# Tuning a minibinder against a ketosteroid isomerase-like protein

The surface this binder covers combines strands rich in tyrosine, a short stretch of helix, and loops carrying many acidic side chains. It belongs to a ketosteroid isomerase-like protein from Micrococcales, and the 73-residue minibinder meets it mainly through its fourth helix and the preceding loop. Nothing here is measured: structures and binding outcomes are all computed predictions.

Target sequence: MSIRVGNWVDGYRRAWESNDPEDIRALFTDDAVYEYRPNDPEAERGIEAIVAGWLDSADSPGETTWEWHPLAEEGDVATIQGRTVYLDADGNPRATYDNLWVITFAPDGRARHFTEWYMEPGKD

Starting binder: GESAYARIARLIRESLRGIQILIDEAEAGRFSIDELAFVEEQVRAARFRGQRHAAKARRLLRVARRVRRELAQ

Predicted starting complex, target first:
């Protein structure tokens, strides 16, 4: 898959681990939309809403493992499949989520639209 | 005002802060056995905004189950 997708997902993981507002801002355009599902009525609209929502829901460093692979890329739209595992204090899995991410890139490589479509195995 | 059960349901669905409040209160022994059972039912039934909320809710579920077992001894 393209270098653009890998760089963006790597940047997302960096922001995920740091929760530094500047790392988060580096991922999204000023007018970006962050959805948690297709046609999300509670989508976060604009960079300030995205940063605020991210920090309100931040994971702790070391709390998760993350793996992913690309699915498709056409024009400015890319899709990837991922899996997040949340760990307990002993490093054992306590929750697992599957993801389909849909990323729509702006010309500068930031996302102008992002859907973090999470699924809980056995519930979805 | 708001009943204890309505408050539990609201906090579970509202935010990560709300879920953390319930974790802290459960660990402090502030819930009855029936209230803890209700926490478990609400977490099982809820559909969460994102995976971070869902993961924290599963931690609350584990805490509620543990404390309820301790109260039953």
């Amino acid at each position: 898959m393209s270098i653009r997708v890998g760089n963006w997902v790597d940047g997302y993981r960096r922001a995920w681990e740091s929760n530094d507002p500047e790392d988060i801002r580096a991922l999204f355009t000023d007018d970006a939309v962050y959805e948690y599902r297709p046609n999300d009525p509670e989508a976060e609209r604009g960079i300030e809403a995205i940063v605020a929502g991210w920090l309100d829901s931040a994971d702790s460093p070391g709390e998760t493992t993350w793996e992913w692979h690309p699915l498709a890329e056409e024009g400015d739209v890319a899709t990837i499949q991922g899996r997040t595992v949340y760990l307990d204090a002993d490093g054992n899995p306590r929750a697992t989520y599957d993801n389909l991410w849909v990323i729509t890139f702006a010309p500068d490589g930031r996302a102008r639209h992002f859907t973090e479509w999470y699924m809980e195995p056995g519930k979805d | 005002g708001e009943s204890a059960y309505a408050r539990i349901a609201r906090l579970i669905r509202e935010s990560l802060r709300g879920i953390q409040i319930l974790i802290d209160e459960a660990e402090a022994g502030r819930f009855s056995i029936d209230e803890l059972a209700f926490v478990e039912e609400q977490v099982r039934a809820a559909r969460f905004r994102g995976q971070r909320h869902a993961a924290k809710a599963r931690r609350l579920l584990r805490v509620a189950r543990r404390v309820r077992r301790e109260l039953a001894q």

Each mutant is built on, and compared with, the baseline, meaning the best design so far. Edits are always in the binder.

## 1. G50S

Binder G50, in the loop before helix 4, only grazes target Y36, R37 and Y118. Where G50S is made, predicted affinity climbs. Serine rests against target Y36, so the gain probably comes from adding a side chain where there was none. G50S joins the baseline.

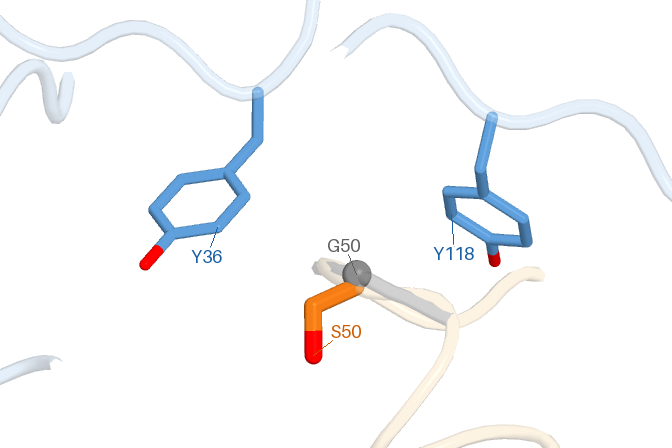
G50S near target Y36 and Y118, with the old side chain gray, the new one orange and target residues blue. The close-ups each come from a single predicted structure, whose polar contacts are dashed; the description keeps to bonds found in a majority of the models.

## 2. L16P

Binder L16, in helix 2, lies against target S57. For the L16P variant, we'd expect binding on par with the baseline's. Proline keeps that contact and seems tolerated, despite its tendency to disrupt helices. The baseline stays.

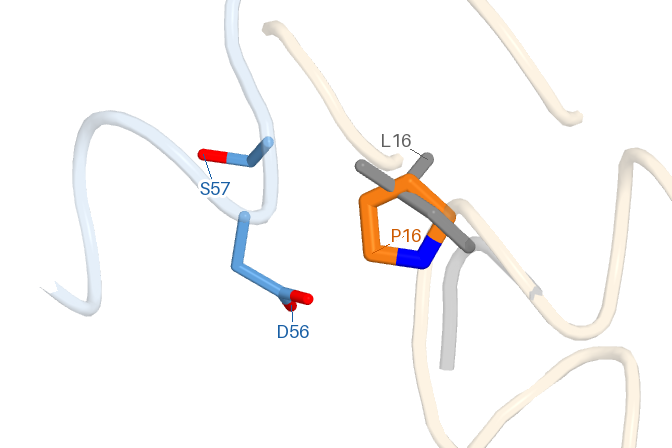
L16P beside target D56 and S57.

## 3. L16P and R58S

L16P returns alongside R58S in helix 4, where arginine touches target A95 and forms a salt bridge with target E120. For this binder, the pair is predicted to help binding. P16 still meets target S57, while S58 only brushes target R94, A95 and Y97. Since L16P alone is neutral, R58S is the likelier contributor, perhaps by letting the helix settle differently. Both edits are kept.

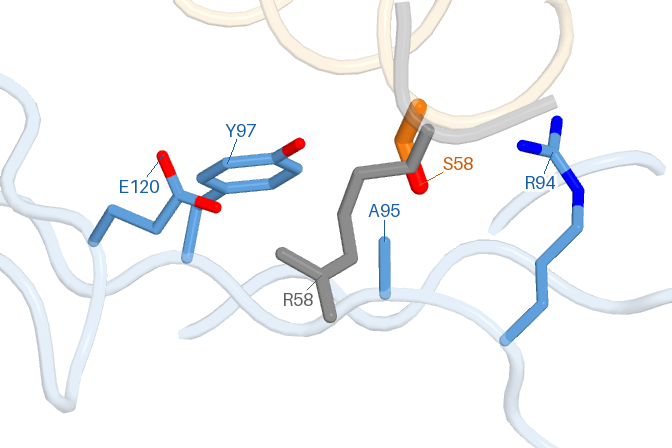
R58S among target R94, A95, Y97 and E120.

## 4. S50T and R52L

Binder S50 touches target Y36. Binder R52, in helix 4, hydrogen-bonds to target Y12, contacts W54 and S57, and pairs with D59. The model says S50T with R52L greatly weakens the interface. Threonine retains target Y36, but leucine hardly engages anything, and binder R59 sits near the like-charged target R94. Either edit could be responsible, and neither is kept.

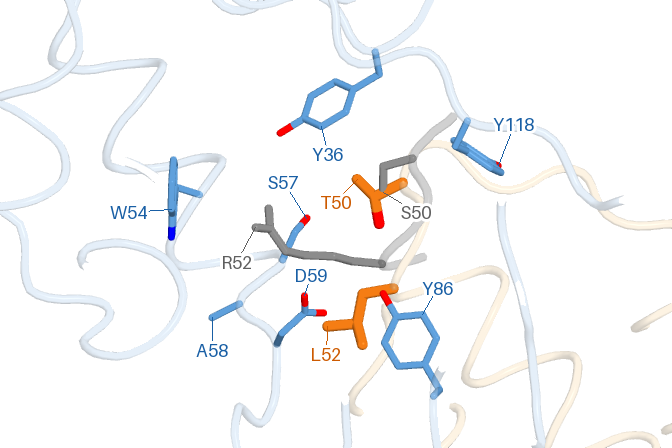
R52L and S50T with target Y36, W54, S57 and D59.

## 5. R17V and Q51R

Binder R17, in helix 2, pairs with target D56. Binder Q51, in helix 4, hydrogen-bonds to target T84 and N99 amid Y86, Y97 and Y118. The predicted outcome of R17V with Q51R is a less stable complex. Valine loses the salt bridge, while R51 trades those hydrogen bonds for one to target Y86 and salt bridges to target D59 and E116. The new charge pairs apparently don't repay the combined losses, so the baseline stays.

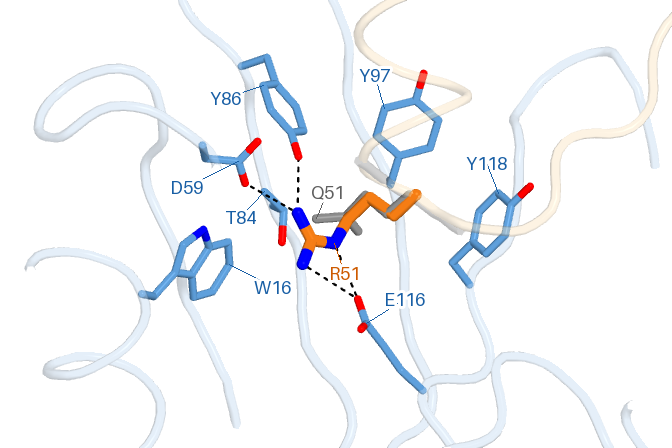
Q51R among target D59, T84, Y86, Y97 and E116.

## 6. S50K and R52F

Binder S50 leans on target Y36, and binder R52 engages target Y12, W54, S57 and D59. With S50K and R52F, modelled affinity rises. Lysine keeps target Y36 and adds a salt bridge to E44 and a hydrogen bond to the G53 backbone. Phenylalanine touches only target S57. Lysine's reach toward an acidic loop is a plausible explanation, though the edits aren't separated. Both carry forward.

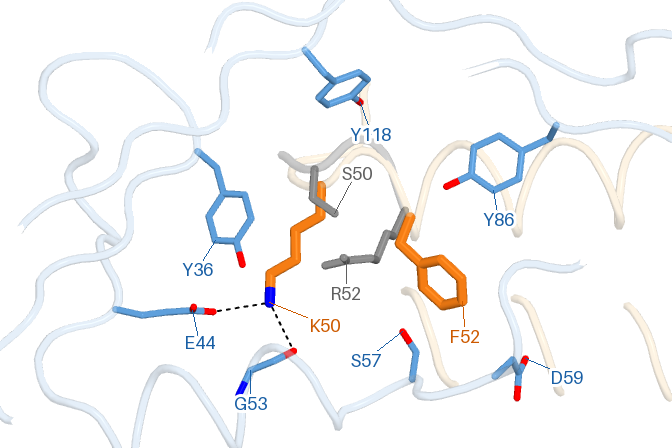
R52F and S50K with target Y36, E44, G53 and S57.

## 7. A54S and R59M

In helix 4, binder A54 nestles against target Y97 and Y118, its backbone bonding to Y97. Binder R59 pairs with target D59 and touches target R94. For the A54S and R59M variant, we'd expect much weaker binding than the baseline's. No reliable bound arrangement emerges, so there are no new contacts to explain the drop. Both edits are discarded.

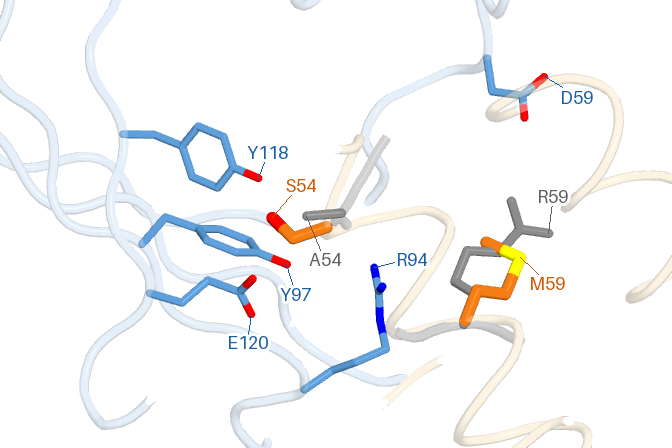
A54S and R59M laid onto the baseline's pose, near target D59, R94, Y97 and Y118.

## 8. P16N and R49W

Binder P16 touches target D56 and S57. The binder's loop residue R49 lies on target Y36 and forms salt bridges with D40 and E42. Together, P16N and R49W are predicted to hinder binding. Asparagine bonds to the target's S57 backbone. Tryptophan spreads over target Y36, R37 and D40 through E42, hydrogen-bonding to D40, but its bulk may not replace the lost charge. The baseline stays.

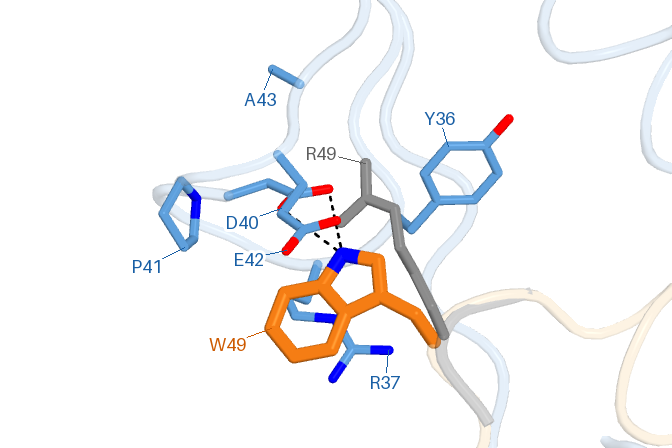
R49W beside target Y36, R37, D40, P41 and E42.

## 9. R47K, F52R and R62S

Binder R47, in the loop, engages target K123 and D124. In helix 4, binder F52 touches target S57, and binder R62 reaches target D88, P93 and R94. The model says R47K, F52R and R62S together strengthen the interface.

K47 and S62 make little contact, while R52 rests on target W54 and bonds to the G53 and D56 backbones. Binder Q51 also regains target T84 and Y86. Better seating of the core may outweigh the peripheral losses, though no single edit can be credited. All three are kept.

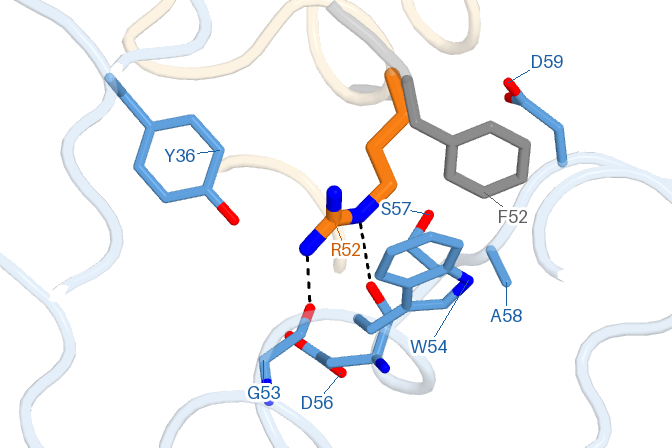
F52R near target G53, W54, D56 and S57.

## 10. K50H

Binder K50 lies along target Y36 and pairs with E44. The computed outcome of K50H is a destabilized complex. Histidine keeps the tyrosine contact but loses the salt bridge, probably because it is shorter and mostly uncharged. Lysine stays.

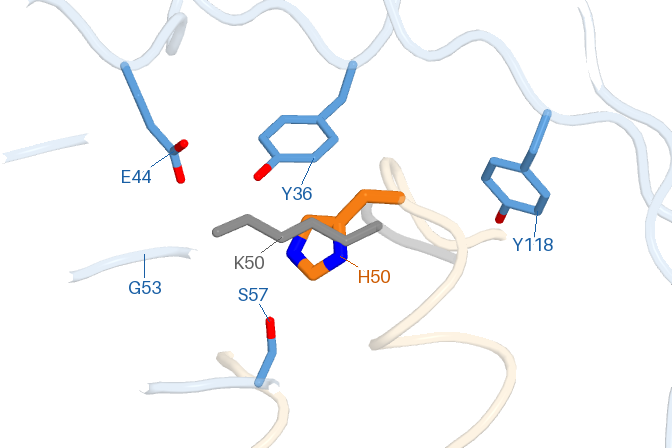
K50H with target Y36 and E44.

## 11. S58E

Binder S58 touches and hydrogen-bonds to target R94. Where S58E is made, predicted affinity slips. Glutamate instead contacts target A95 and pairs with target K123, which loses its bonds to the backbone of binder V43, R44 and A46. The new salt bridge may draw that lysine away from more useful partners. Serine stays.

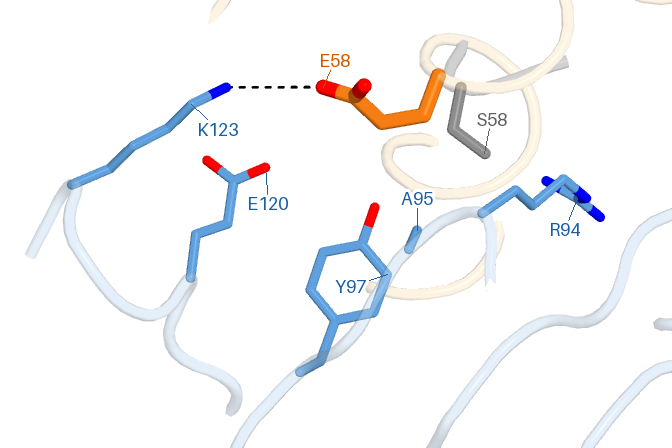
S58E near target R94, A95 and K123.

## 12. R49D

Binder R49 contacts target Y36 and pairs with D40 and E42, though it sits near the target's positive R37. For the R49D variant, we'd expect weaker binding than the baseline's. Aspartate pairs with target R37 but gives up the other contacts, suggesting that the two acids matter more here. Arginine stays.

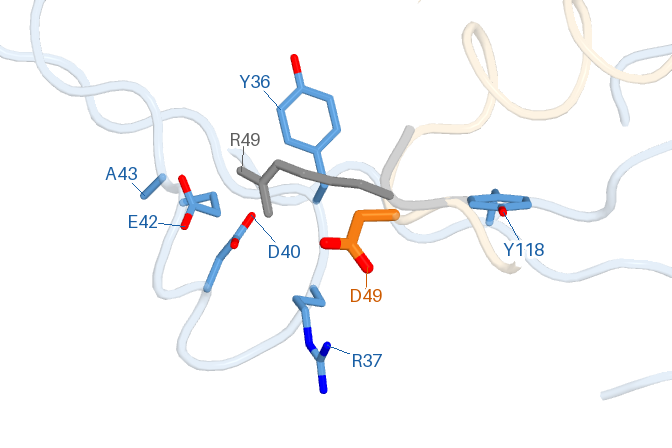
R49D among target Y36, R37, D40 and E42.

## 13. R49H, K50R and A54I

Binder R49 and K50 pair with target D40, E42 and E44, while binder A54 sits against target Y97 and Y118. For this binder, combining R49H, K50R and A54I is predicted to hinder binding. R50 preserves the bridge to target E44, but H49 loses both of its own, and I54 loses the backbone bond to target Y97. Lost charge, extra bulk or both could explain it. None is kept.

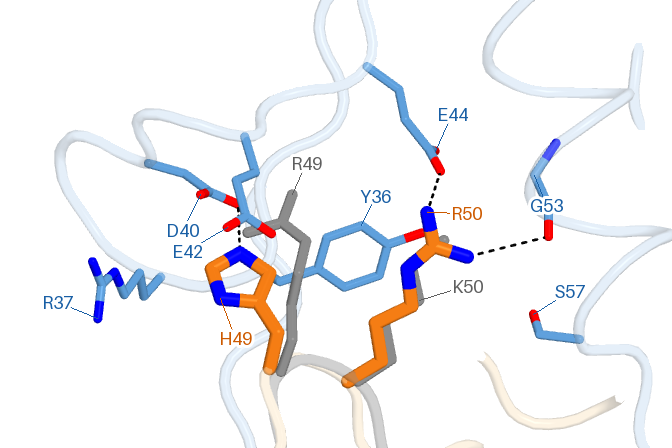
R49H and K50R with target Y36, D40, E42 and E44.

## 14. V43W, K50H and A55V

Binder V43, in helix 3, bonds through its backbone to target K123, and binder K50 pairs with target E44. Binder A55, in helix 4, touches target Y86 and makes backbone bonds to R94 and Y97. The model says V43W, K50H and A55V sharply weaken the interface.

W43 keeps its bond, H50 loses the salt bridge, and V55 touches target Y86 and Y97 without either backbone bond. The drop exceeds that of K50H alone, perhaps because branched valine crowds the strands. The baseline stays.

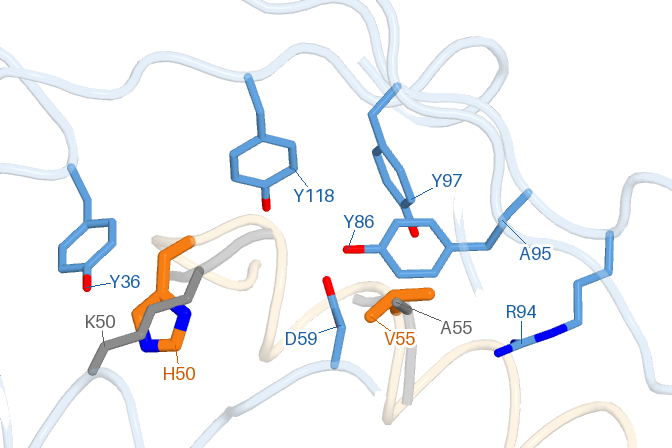
A55V and K50H with target Y36, Y86, R94 and Y97.

## 15. P16T and R52E

Binder P16 touches target S57, and binder R52 engages target G53, W54 and D56. The predicted outcome of P16T with R52E is essentially unchanged stability. Threonine makes scant contact, and glutamate hydrogen-bonds to target W16 while approaching the like-charged E116. A salt bridge from binder K56 to target D59 may compensate, but the contacts don't fully explain the tolerance. Neither edit is adopted.

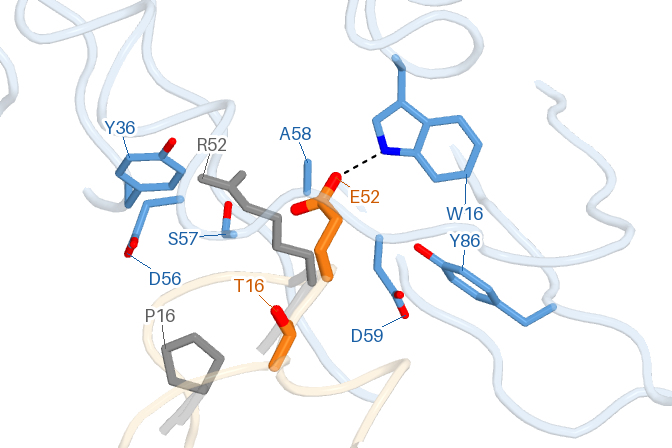
R52E and P16T near target W16, D56, S57 and D59.

## 16. A46H, K50G and S58A

The binder's loop residue A46 bonds through its backbone to target K123. Binder K50 engages target Y36 and E44, and binder S58 bonds to target R94. Where A46H, K50G and S58A are made, predicted affinity falls steeply. All three replacements merely skim the target, so the loss is probably cumulative. None is kept.

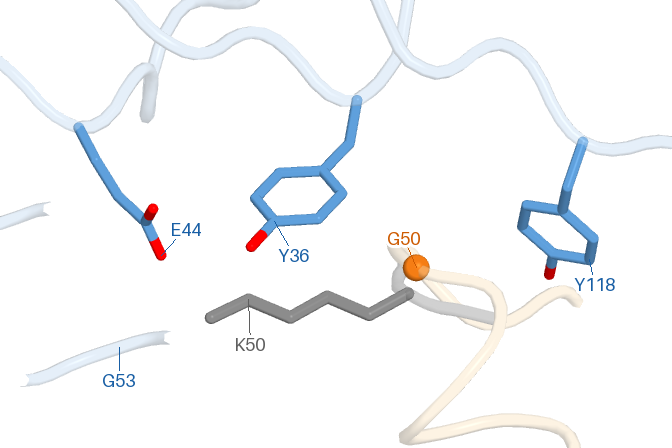
K50G beside target Y36, E44, G53 and Y118.

## The overall best design

Mutant 9 ranks highest, with predicted binding far better than the start's. It carries L16P, R47K, G50K, R58S and R62S, with position 52 back at arginine.

Final binder: GESAYARIARLIRESPRGIQILIDEAEAGRFSIDELAFVEEQVRAAKFRKQRHAAKASRLLSVARRVRRELAQ

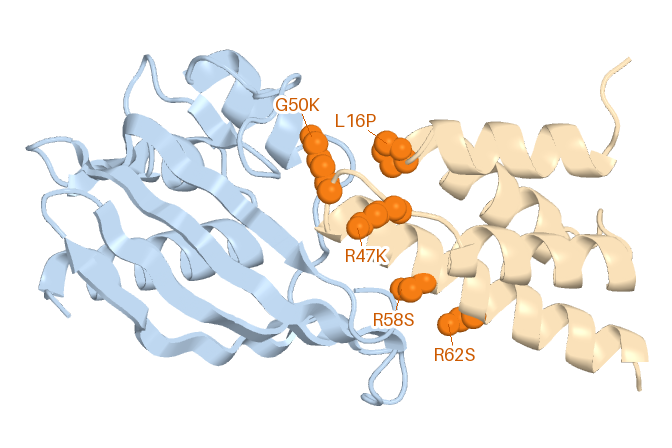
The final complex, with the target pale blue, the binder pale orange and side chains that differ from the start as orange spheres.

## What this target wants

The predictions favor long, positive side chains at binder positions 49 and 50, lying on target Y36 and reaching D40, E42 and E44. Against the target's tyrosine-rich strands, they favor keeping binder Q51 and the small A54 and A55, although that evidence comes from combined edits. At binder position 58, small, polar serine does best, bonding to target R94 and leaving target K123 free to hold the binder's backbone.

Binder positions 16 and 52 look more permissive, though the mutant containing L52 fares badly. The predictions argue against acids at binder positions 49 and 58, histidine or glycine at 50 and, more tentatively, anything larger than alanine at 54 or 55.